# Mutations in an antibody Fv against the HTH-type transcriptional repressor YtrA

Target, YtrA: MLLDTSGMKPIYIQIAEWIEAEILNGNFLPHDKVYSQYTLADMFTINPATAAKGLTLLAEEDILYSKRGLGKFVTPEAKEIIMDRRKNQTLKQLLEDVVIEAEQLKVDEQELMQLLQETIAKRKGRK

Starting Fv, with heavy chain (HC) and light chain (LC) each numbered sequentially: VH: QVQLVQSGAEVKKPGASVKVSCKAFGYNFTKRTIHWVRQAPGQGLEWVGWILPDSGSANYAQKFQGRVTMTRDTSISTAYMELSRLRSDDTAVYYCARKDNMEPPKFIWGQGTMVTVSS VL: DIQMTQSPSSVSASVGDRVTIACRASESISDLLNWYQQRPGKAPQLLIYAADNLKSGVPSRFSGSGSGTDFTLTINSLQPEDFATYYCQQNYSYPLTFGGGTKLEIK

Backbone model:
């Protein structure tokens, strides 16, 4: 993987996402030790503090766990958490696009909720 | 301080359902898994399942598949466990617990909710 | 599923005694084993996590050891407040499983 240095996404987020992808692909299994901040820093030519921030993010999200002085390891729930987030990510982006369009068209919150309810009902009626 | 506060004791008849609540304090509720564990009187501890509060997705121990439903309300930082088609051997204290994967992994427990199932 | 076998199921001891409780996993769980103390009518309280790490505030007379499949909890110089039930729990894979418990009774 090559890091995007354009500023669109923080480097530490990209490191976290790379580790998540390695977990999904089976390259890190439950309880495997992931790369240290220093190894990641060497691999990607980044500041070790930036790599550490990516690792800490994953630990805060229950994807990694820490052993004092030994590094970070894959949790047994990691793959399920990552998969669950991916399932919902497209929906969140579509909802954001809907809200942005509604704001531009001056559709207020009450009207937007009504449109959503009508859309849901229409879908149920076509089954 | 991280704290989990559970709803009060329940008495139910066989065949009914029970819904236990677990309100979380002192952390971002959506960031950590919530687990449920039970203990029958005079018996050991038994894991029931877990929920991901952000999405509401849940995983249940095989023994409880089809009878347990775990949900949450993120607006009030509260997790729920509902157990249906109750039997007398479902009489137990039900605990919620939050997993903490920082240095090293451990659980933080609620105070427990006694559920009694009797005819 | 990982079975946790705890022994003995009960032990009678006197204040000042040394007690050892064993816990065996049906397959390797690395060092991801927790020990709990439970007094009657109370929620379990964490004593030891990751096999040998004492939780803050737990007296140093408690110690844990082991890795892989065989683990022990040792209580040196029992105190009156130590008479309780003790459980081991693996935190390695789902479903999480517990030992059957060891009731420590005053002789």
């Amino acid at each position: 993987m090559l890091l995007d240095t354009s500023g669109m996404k923080p480097i530490y987020i990209q490191i976290a996402e790379w580790i998540e992808a390695e977990i999904l692909n089976g390259n890190f299994l439950p309880h495997d030790k992931v790369y240290s901040q220093y190894t990641l820093a060497d691999m990607f030519t980044i500041n070790p503090a930036t790599a550490a921030k990516g690792l800490t993010l994953l630990a805060e999200e229950d994807i990694l766990y820490s052993k004092r002085g030994l590094g970070k390891f894959v949790t047994p729930e990691a793959k399920e958490i990552i998969m669950d987030r991916r399932k919902n990510q497209t929906l969140k982006q579509l909802l954001e696009d809907v809200v942005i369009e509604a704001e531009q068209l001056k559709v207020d919150e009450q009207e937007l909720m009504q449109l959503l309810q009508e859309t849901i009902a229409k879908r149920k009626g076509r089954k | 301080q991280v704290q989990l506060v559970q709803s009060g004791a329940e008495v139910k008849k066989p065949g009914a359902s029970v819904k236990v609540s677990c309100k979380a304090f002192g952390y971002n509720f959506t960031k950590r898994t919530i687990h449920w564990v039970r203990q029958a009187p005079g018996q050991g501890l038994e894991w029931v399942g877990w929920i991901l509060p952000d999405s509401g997705s849940a995983n249940y121990a095989q023994k409880f598949q089809g009878r347990v439903t775990m949900t949450r309300d993120t607006s009030i930082s509260t997790a729920y466990m509902e157990l249906s088609r109750l039997r007398s051997d479902d009489t137990a204290v039900y605990y919620c617990a939050r997993k903490d994967n920082m240095e090293p992994p451990k659980f933080i427990w609620g105070q427990g909710t006694m559920v009694t199932v009797s005819s | 599923d990982i079975q946790m076998t705890q022994s003995p199921s009960s032990v009678s001891a006197s204040v000042g005694d040394r007690v050892t409780i064993a816990c065996r996993a049906s397959e390797s769980i690395s060092d991801l084993l927790n020990w709990y103390q439970q007094r009657p009518g109370k929620a379990p309280q964490l004593l030891i996590y990751a096999a040998d790490n004492l939780k803050s505030g737990v007296p140093s007379r408690f110690s844990g050891s082991g890795s892989g499949t065989d683990f022990t909890l040792t209580i040196n110089s029992l105190q009156p407040e130590d008479f309780a039930t003790y459980y081991c729990q693996q935190n390695y894979s789902y479903p999480l499983t517990f030992g059957g418990g060891t009731k420590l009774e005053i002789k």

The structures and binding outcomes described here are all computed predictions, and none has been measured.

## 1. HC T33Y

HC T33Y is predicted to bind far worse than the starting design. In CDR-H1, HC T33 hydrogen-bonds through its backbone to target D62, whereas the tyrosine cannot be placed reliably. A large aromatic ring may not fit here, although there are no dependable new contacts to confirm this.

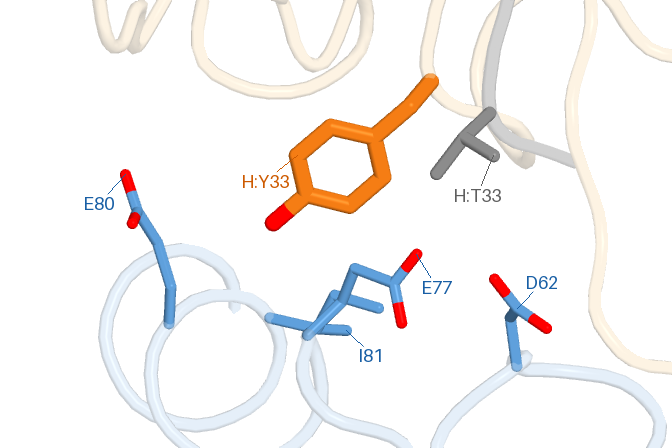
HC T33Y, with the old side chain in gray, the new one in orange and target D62, E77, E80 and I81 in blue. In every panel, a dashed line is a polar contact in that particular model; only those that persist from model to model count as bonds in the text.

## 2. HC N101Y

With HC N101Y, predicted affinity decreases from the start. This CDR-H3 asparagine hydrogen-bonds to target D62 and E77, rests against Y65 and pairs backbone to backbone with S66. Tyrosine lies against target D62, Y65, T75 and E77 and still bonds to E77, but loses the bonds to D62 and S66. The added packing apparently cannot replace them.

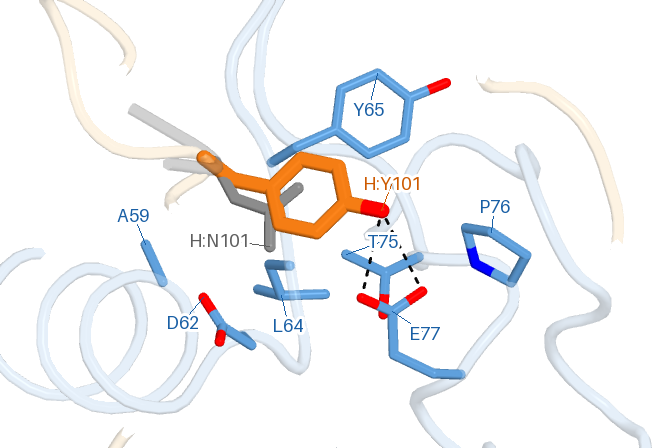
HC N101Y among target residues including D62, Y65, T75 and E77.

## 3. HC R32E

HC R32E is expected to reduce affinity relative to the start. The CDR-H1 arginine forms a salt bridge with target D62, lies against E60 and hydrogen-bonds to its backbone. The glutamate's placement is uncertain, but reversing the charge beside these acidic residues plausibly turns attraction into repulsion.

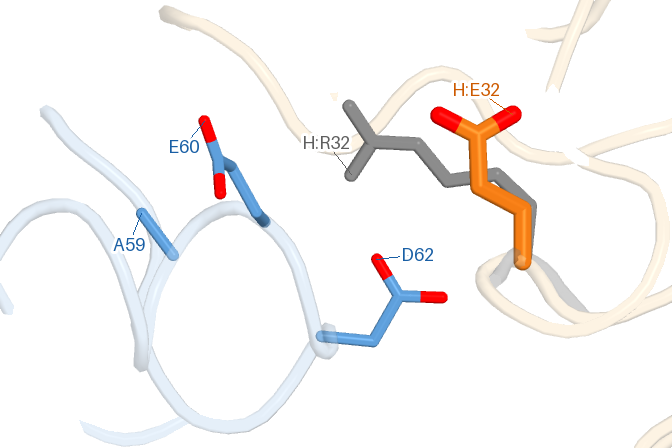
HC R32E beside target A59, E60 and D62.

## 4. LC Y94K

By the model, LC Y94K is less likely to bind than the starting design. The CDR-L3 tyrosine sits against target P76 and E77 and hydrogen-bonds to E77. Lysine exchanges these contacts for a salt bridge with target E80, which seems to be worth less than the well-seated ring.

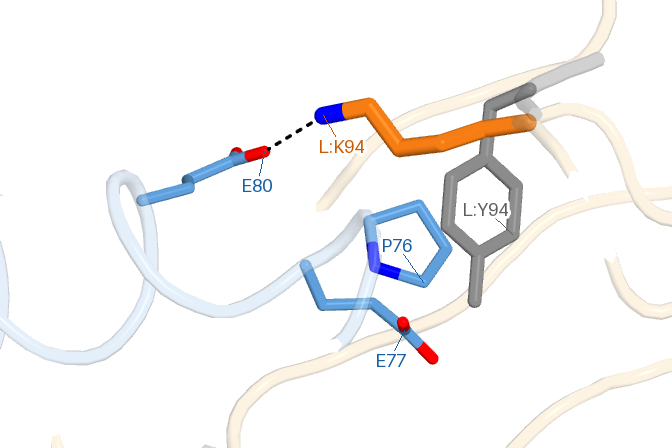
LC Y94K with target P76, E77 and E80.

## 5. HC E103T

Predicted affinity decreases sharply from the start with HC E103T. In CDR-H3, the glutamate lies along target R68 and hydrogen-bonds to its backbone. The model finds no dependable arrangement for threonine, which may be too short to make that bond and lacks a negative charge to complement the arginine.

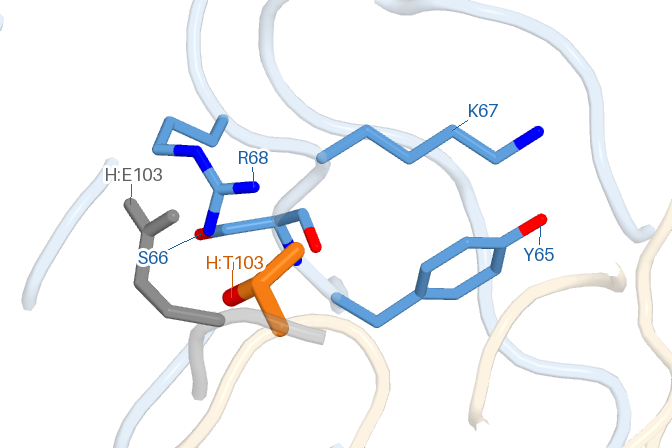
HC E103T laid onto the earlier design's pose, with target Y65, S66, K67 and R68.

## 6. HC T33Y + HC S55G + HC N59H

HC T33Y + HC S55G + HC N59H is predicted to bind far worse than the start. Originally, the HC T33 backbone bonds to target D62, while HC S55 and HC N59 in CDR-H2 hydrogen-bond to target D84 and E80, respectively. None of the replacements is positioned with confidence. HC T33Y is highly damaging alone and could account for the result, leaving the effects of the other mutations unknown.

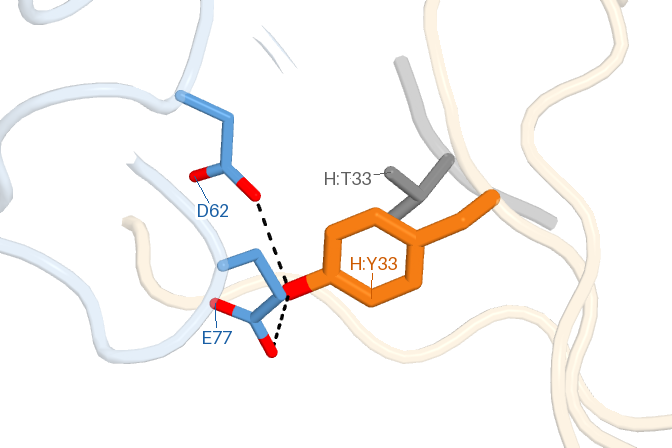
HC T33Y next to target D62 and E77.

## 7. HC T33I + HC S57K + HC M102L

HC T33I + HC S57K + HC M102L is expected to enhance affinity over the start and becomes the running best. HC I33 keeps the backbone bond to target D62 and adds packing against E77 and I81. Where HC S57 in CDR-H2 only grazes target D84, lysine lies along E80 and D84 and forms a salt bridge with E80. In CDR-H3, HC L102 retains methionine's contact with target A59, reaches E60 and bonds through its backbone to S66.

Both fuller nonpolar packing and a positive charge facing an acidic helix are plausible benefits, but this design does not separate them.

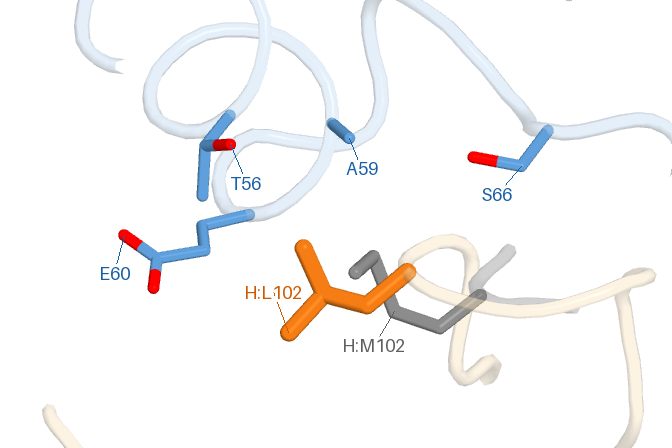
HC M102L with target T56, A59, E60 and S66.

## 8. HC L52Y + HC K57N + LC Y92T

HC L52Y + HC K57N + LC Y92T is far less likely to bind than the running best, by the model. Beforehand, HC L52 in CDR-H2 rests on target I81 and D84, and HC K57 pairs with target E80. LC Y92 in CDR-L3 holds target H31 through packing and a backbone hydrogen bond. The new residues have no reliable placement, so the loss cannot be assigned to any single mutation.

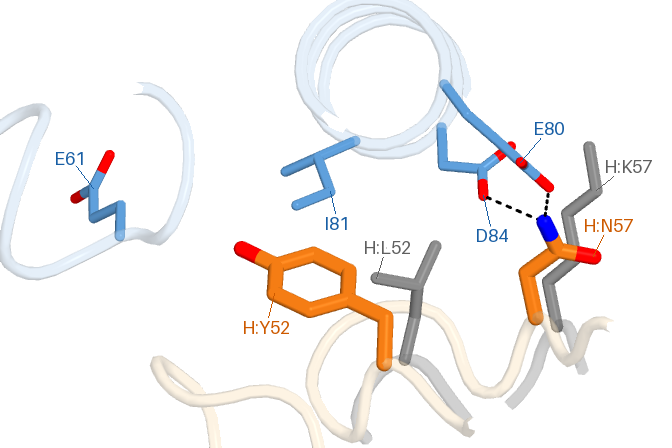
HC L52Y + HC K57N near target E61, E80, I81 and D84.

## 9. HC I33N

HC I33N is predicted to bind worse than the running best. Isoleucine's packing against target E77 and I81 and its backbone bond to D62 give way to a marginal contact with I81. HC K57 also stops packing against target E80. A polar amide seems a poor substitute for a branched hydrocarbon here.

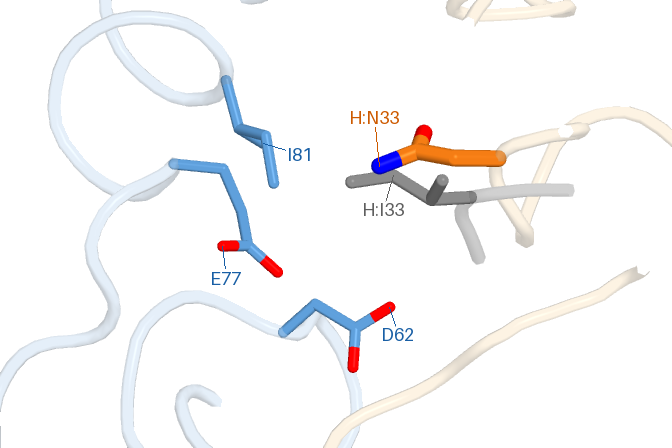
HC I33N with target D62, E77 and I81.

## 10. LC N53E

LC N53E leaves predicted affinity about the same and is not carried forward. The CDR-L2 asparagine hydrogen-bonds to target R68, which glutamate only brushes despite its complementary charge. Elsewhere, HC N101 gains a bond to the backbone of target A59, while HC L102 loses its contacts with target E60 and S66. These shifts may offset one another or simply matter little.

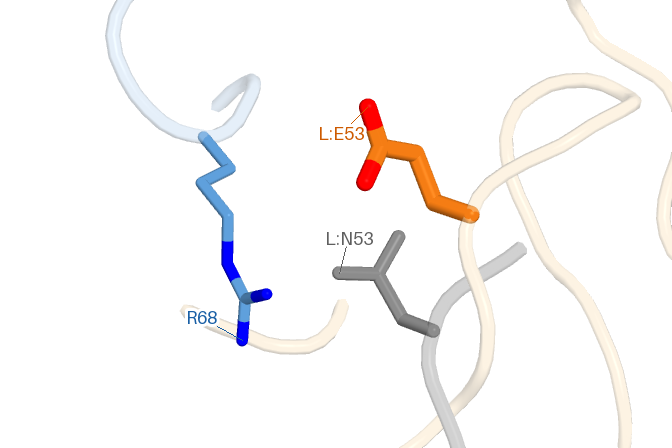
LC N53E beside target R68.

## 11. HC K106Y

With HC K106Y, predicted affinity increases, and the mutation joins the running best. Neither lysine nor tyrosine at this CDR-H3 position makes a persistent contact with the target, so the contacts do not explain the gain. An indirect effect on the loop's shape is possible.

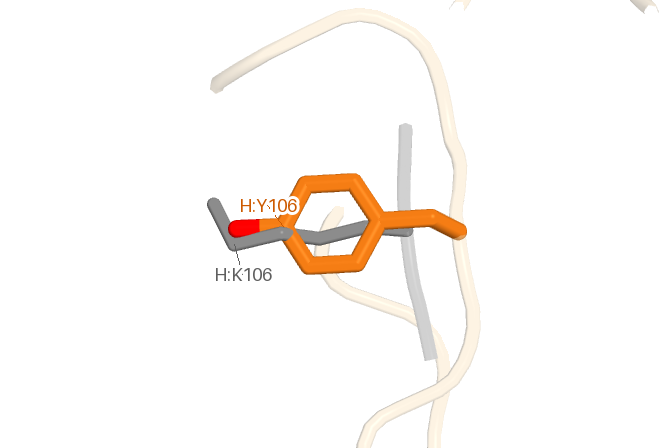
HC K106Y, with no target residue near enough to be drawn.

## 12. HC I33K

HC I33K is expected to reduce affinity greatly relative to the running best. Isoleucine fits against target E77 and I81, whereas lysine yields no trustworthy pose. Although acidic target residues are nearby, the position appears to need compact packing that a long, charged side chain cannot supply.

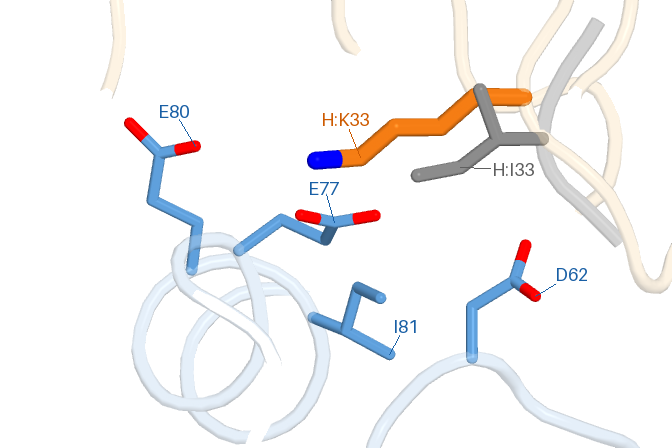
HC I33K among target D62, E77, E80 and I81.

## 13. HC L102H

HC L102H is predicted to bind about as well as the running best, and leucine is retained. At this stage HC L102 rests against target E60, while histidine makes no lasting target contact. HC P104 also loses its packing against target S66. The unchanged outcome suggests that these contacts contribute little in this setting.

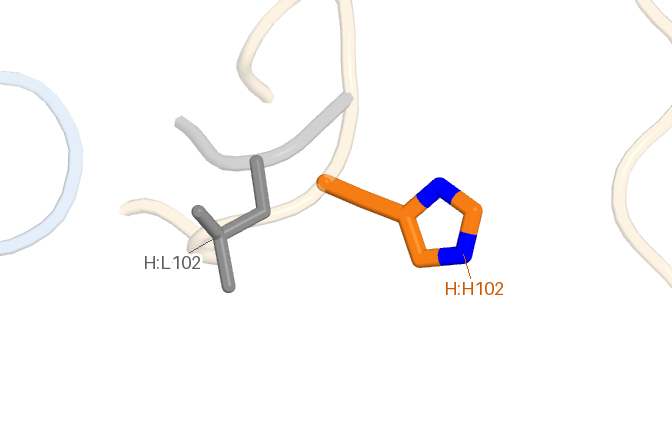
HC L102H, with the old binder laid onto the new pose and no target residue close enough to be drawn.

## 14. HC P104G

By the model, HC P104G is more likely to bind than the running best, and it is carried forward. The CDR-H3 proline lies against target S66 and K67, whereas glycine scarcely reaches S66. HC L102 gains packing against target T56 and A59, while HC K31 in CDR-H1 loses a salt bridge with target E61. Removing proline's backbone constraint may let the loop settle more favorably against the target.

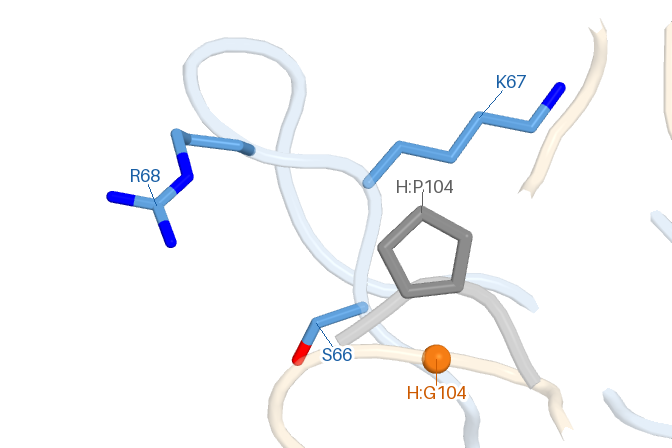
HC P104G alongside target S66, K67 and R68.

## 15. LC Y94R

Predicted affinity decreases from the running best with LC Y94R. Like lysine in design 4, arginine trades tyrosine's contacts with target P76 and E77 for a salt bridge with E80. HC W50 gains packing against target E77, and HC R32 loses packing against target D62. The similar results for both basic residues suggest that the ring and its hydroxyl matter more here than charge pairing.

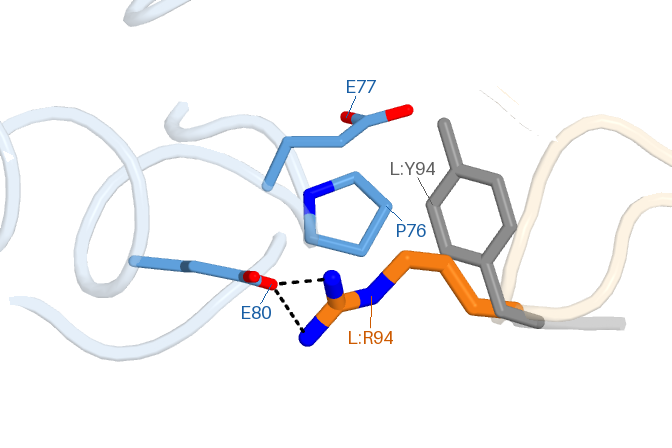
LC Y94R with target P76, E77 and E80.

## 16. HC I33F

HC I33F is predicted to bind far worse than the running best. Phenylalanine preserves the backbone bond to target D62 and the packing against E77 and I81, and also presses against D62. However, HC N59 loses its hydrogen bond to target E80, and HC L102 loses contact with target T56. The ring may displace other parts of the interface, a reading consistent with tyrosine's result at this position.

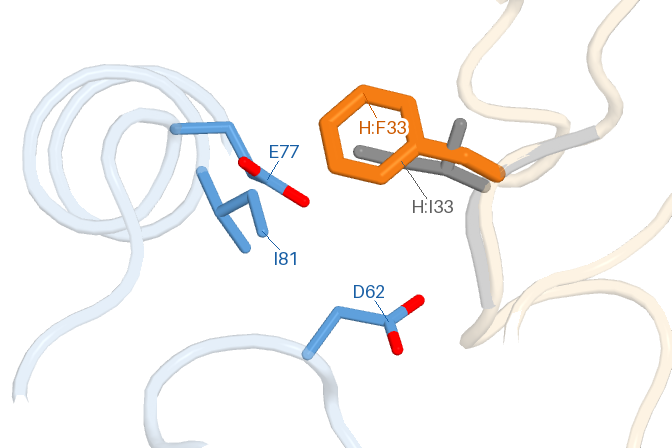
HC I33F beside target D62, E77 and I81.

## 17. HC N101G + HC L102P + LC N91T

HC N101G + HC L102P + LC N91T is expected to reduce affinity and is not carried forward. HC G101 keeps the backbone pairing with target S66 but loses the bond to D62 and the packing against Y65. HC P102 preserves leucine's contacts except that with target T56. In CDR-L3, LC N91 only skims target H31, and threonine is similarly peripheral to H31 and P76.

HC R32 also loses its packing and salt bridge with target D62. Disengagement from that aspartate is a plausible cause, although no single mutation can be blamed.

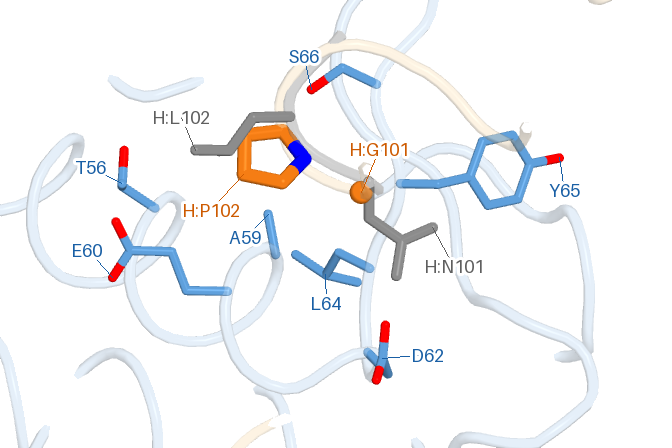
HC N101G + HC L102P with target residues including T56, A59, E60, D62, Y65 and S66.

## Final design and what the predictions favor

The overall best is design 14, which carries HC T33I + HC S57K + HC M102L + HC P104G + HC K106Y. It is predicted to bind far better than the start, and its interface is modelled with confidence.

Final Fv: VH: QVQLVQSGAEVKKPGASVKVSCKAFGYNFTKRIIHWVRQAPGQGLEWVGWILPDSGKANYAQKFQGRVTMTRDTSISTAYMELSRLRSDDTAVYYCARKDNLEGPYFIWGQGTMVTVSS VL: DIQMTQSPSSVSASVGDRVTIACRASESISDLLNWYQQRPGKAPQLLIYAADNLKSGVPSRFSGSGSGTDFTLTINSLQPEDFATYYCQQNYSYPLTFGGGTKLEIK

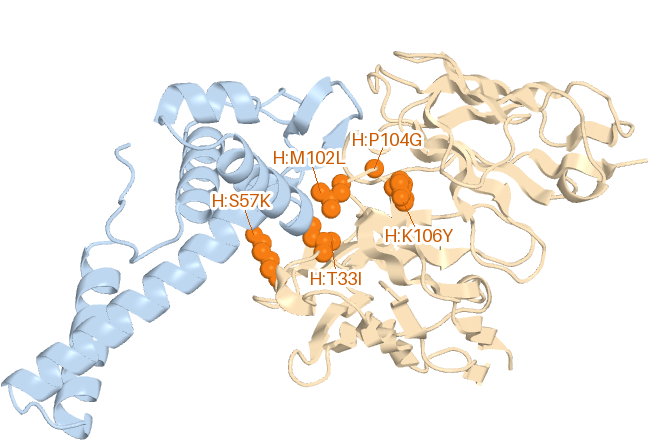
The whole final complex, with the target in pale blue, the binder in pale orange and side chains that differ from the start as orange spheres.

The predictions favor a binder that meets YtrA's acidic surface with well-placed basic and hydrogen-bonding side chains. HC R32 and HC N101 engage target D62, HC K99 pairs with target E77, HC K57 and HC N59 meet target E80, and HC S55 bonds to target D84. At the basic edge of the site the preference reverses, with LC D31 pairing with target K67 and HC E103 lying along target R68.

Between these polar contacts, shape appears decisive. HC position 33 favors a compact, branched, nonpolar side chain against target E77 and I81, with HC L52 also covering I81. LC position 94 favors tyrosine against target P76 and E77, while LC L32 and LC Y92 cover target H31. In CDR-H3, the favored design keeps backbone bonds to target S66 and has glycine at HC 104 and tyrosine at HC 106, both of which probably act indirectly. HC 102 and LC 53 appear more tolerant.

The predictions argue against aromatic residues, lysine or asparagine at HC 33, charge reversal at HC 32, tyrosine at HC 101, threonine at HC 103 and basic residues at LC 94. A new salt bridge or a larger side chain is not expected to help when it costs the hydrogen bonds and close packing already in place.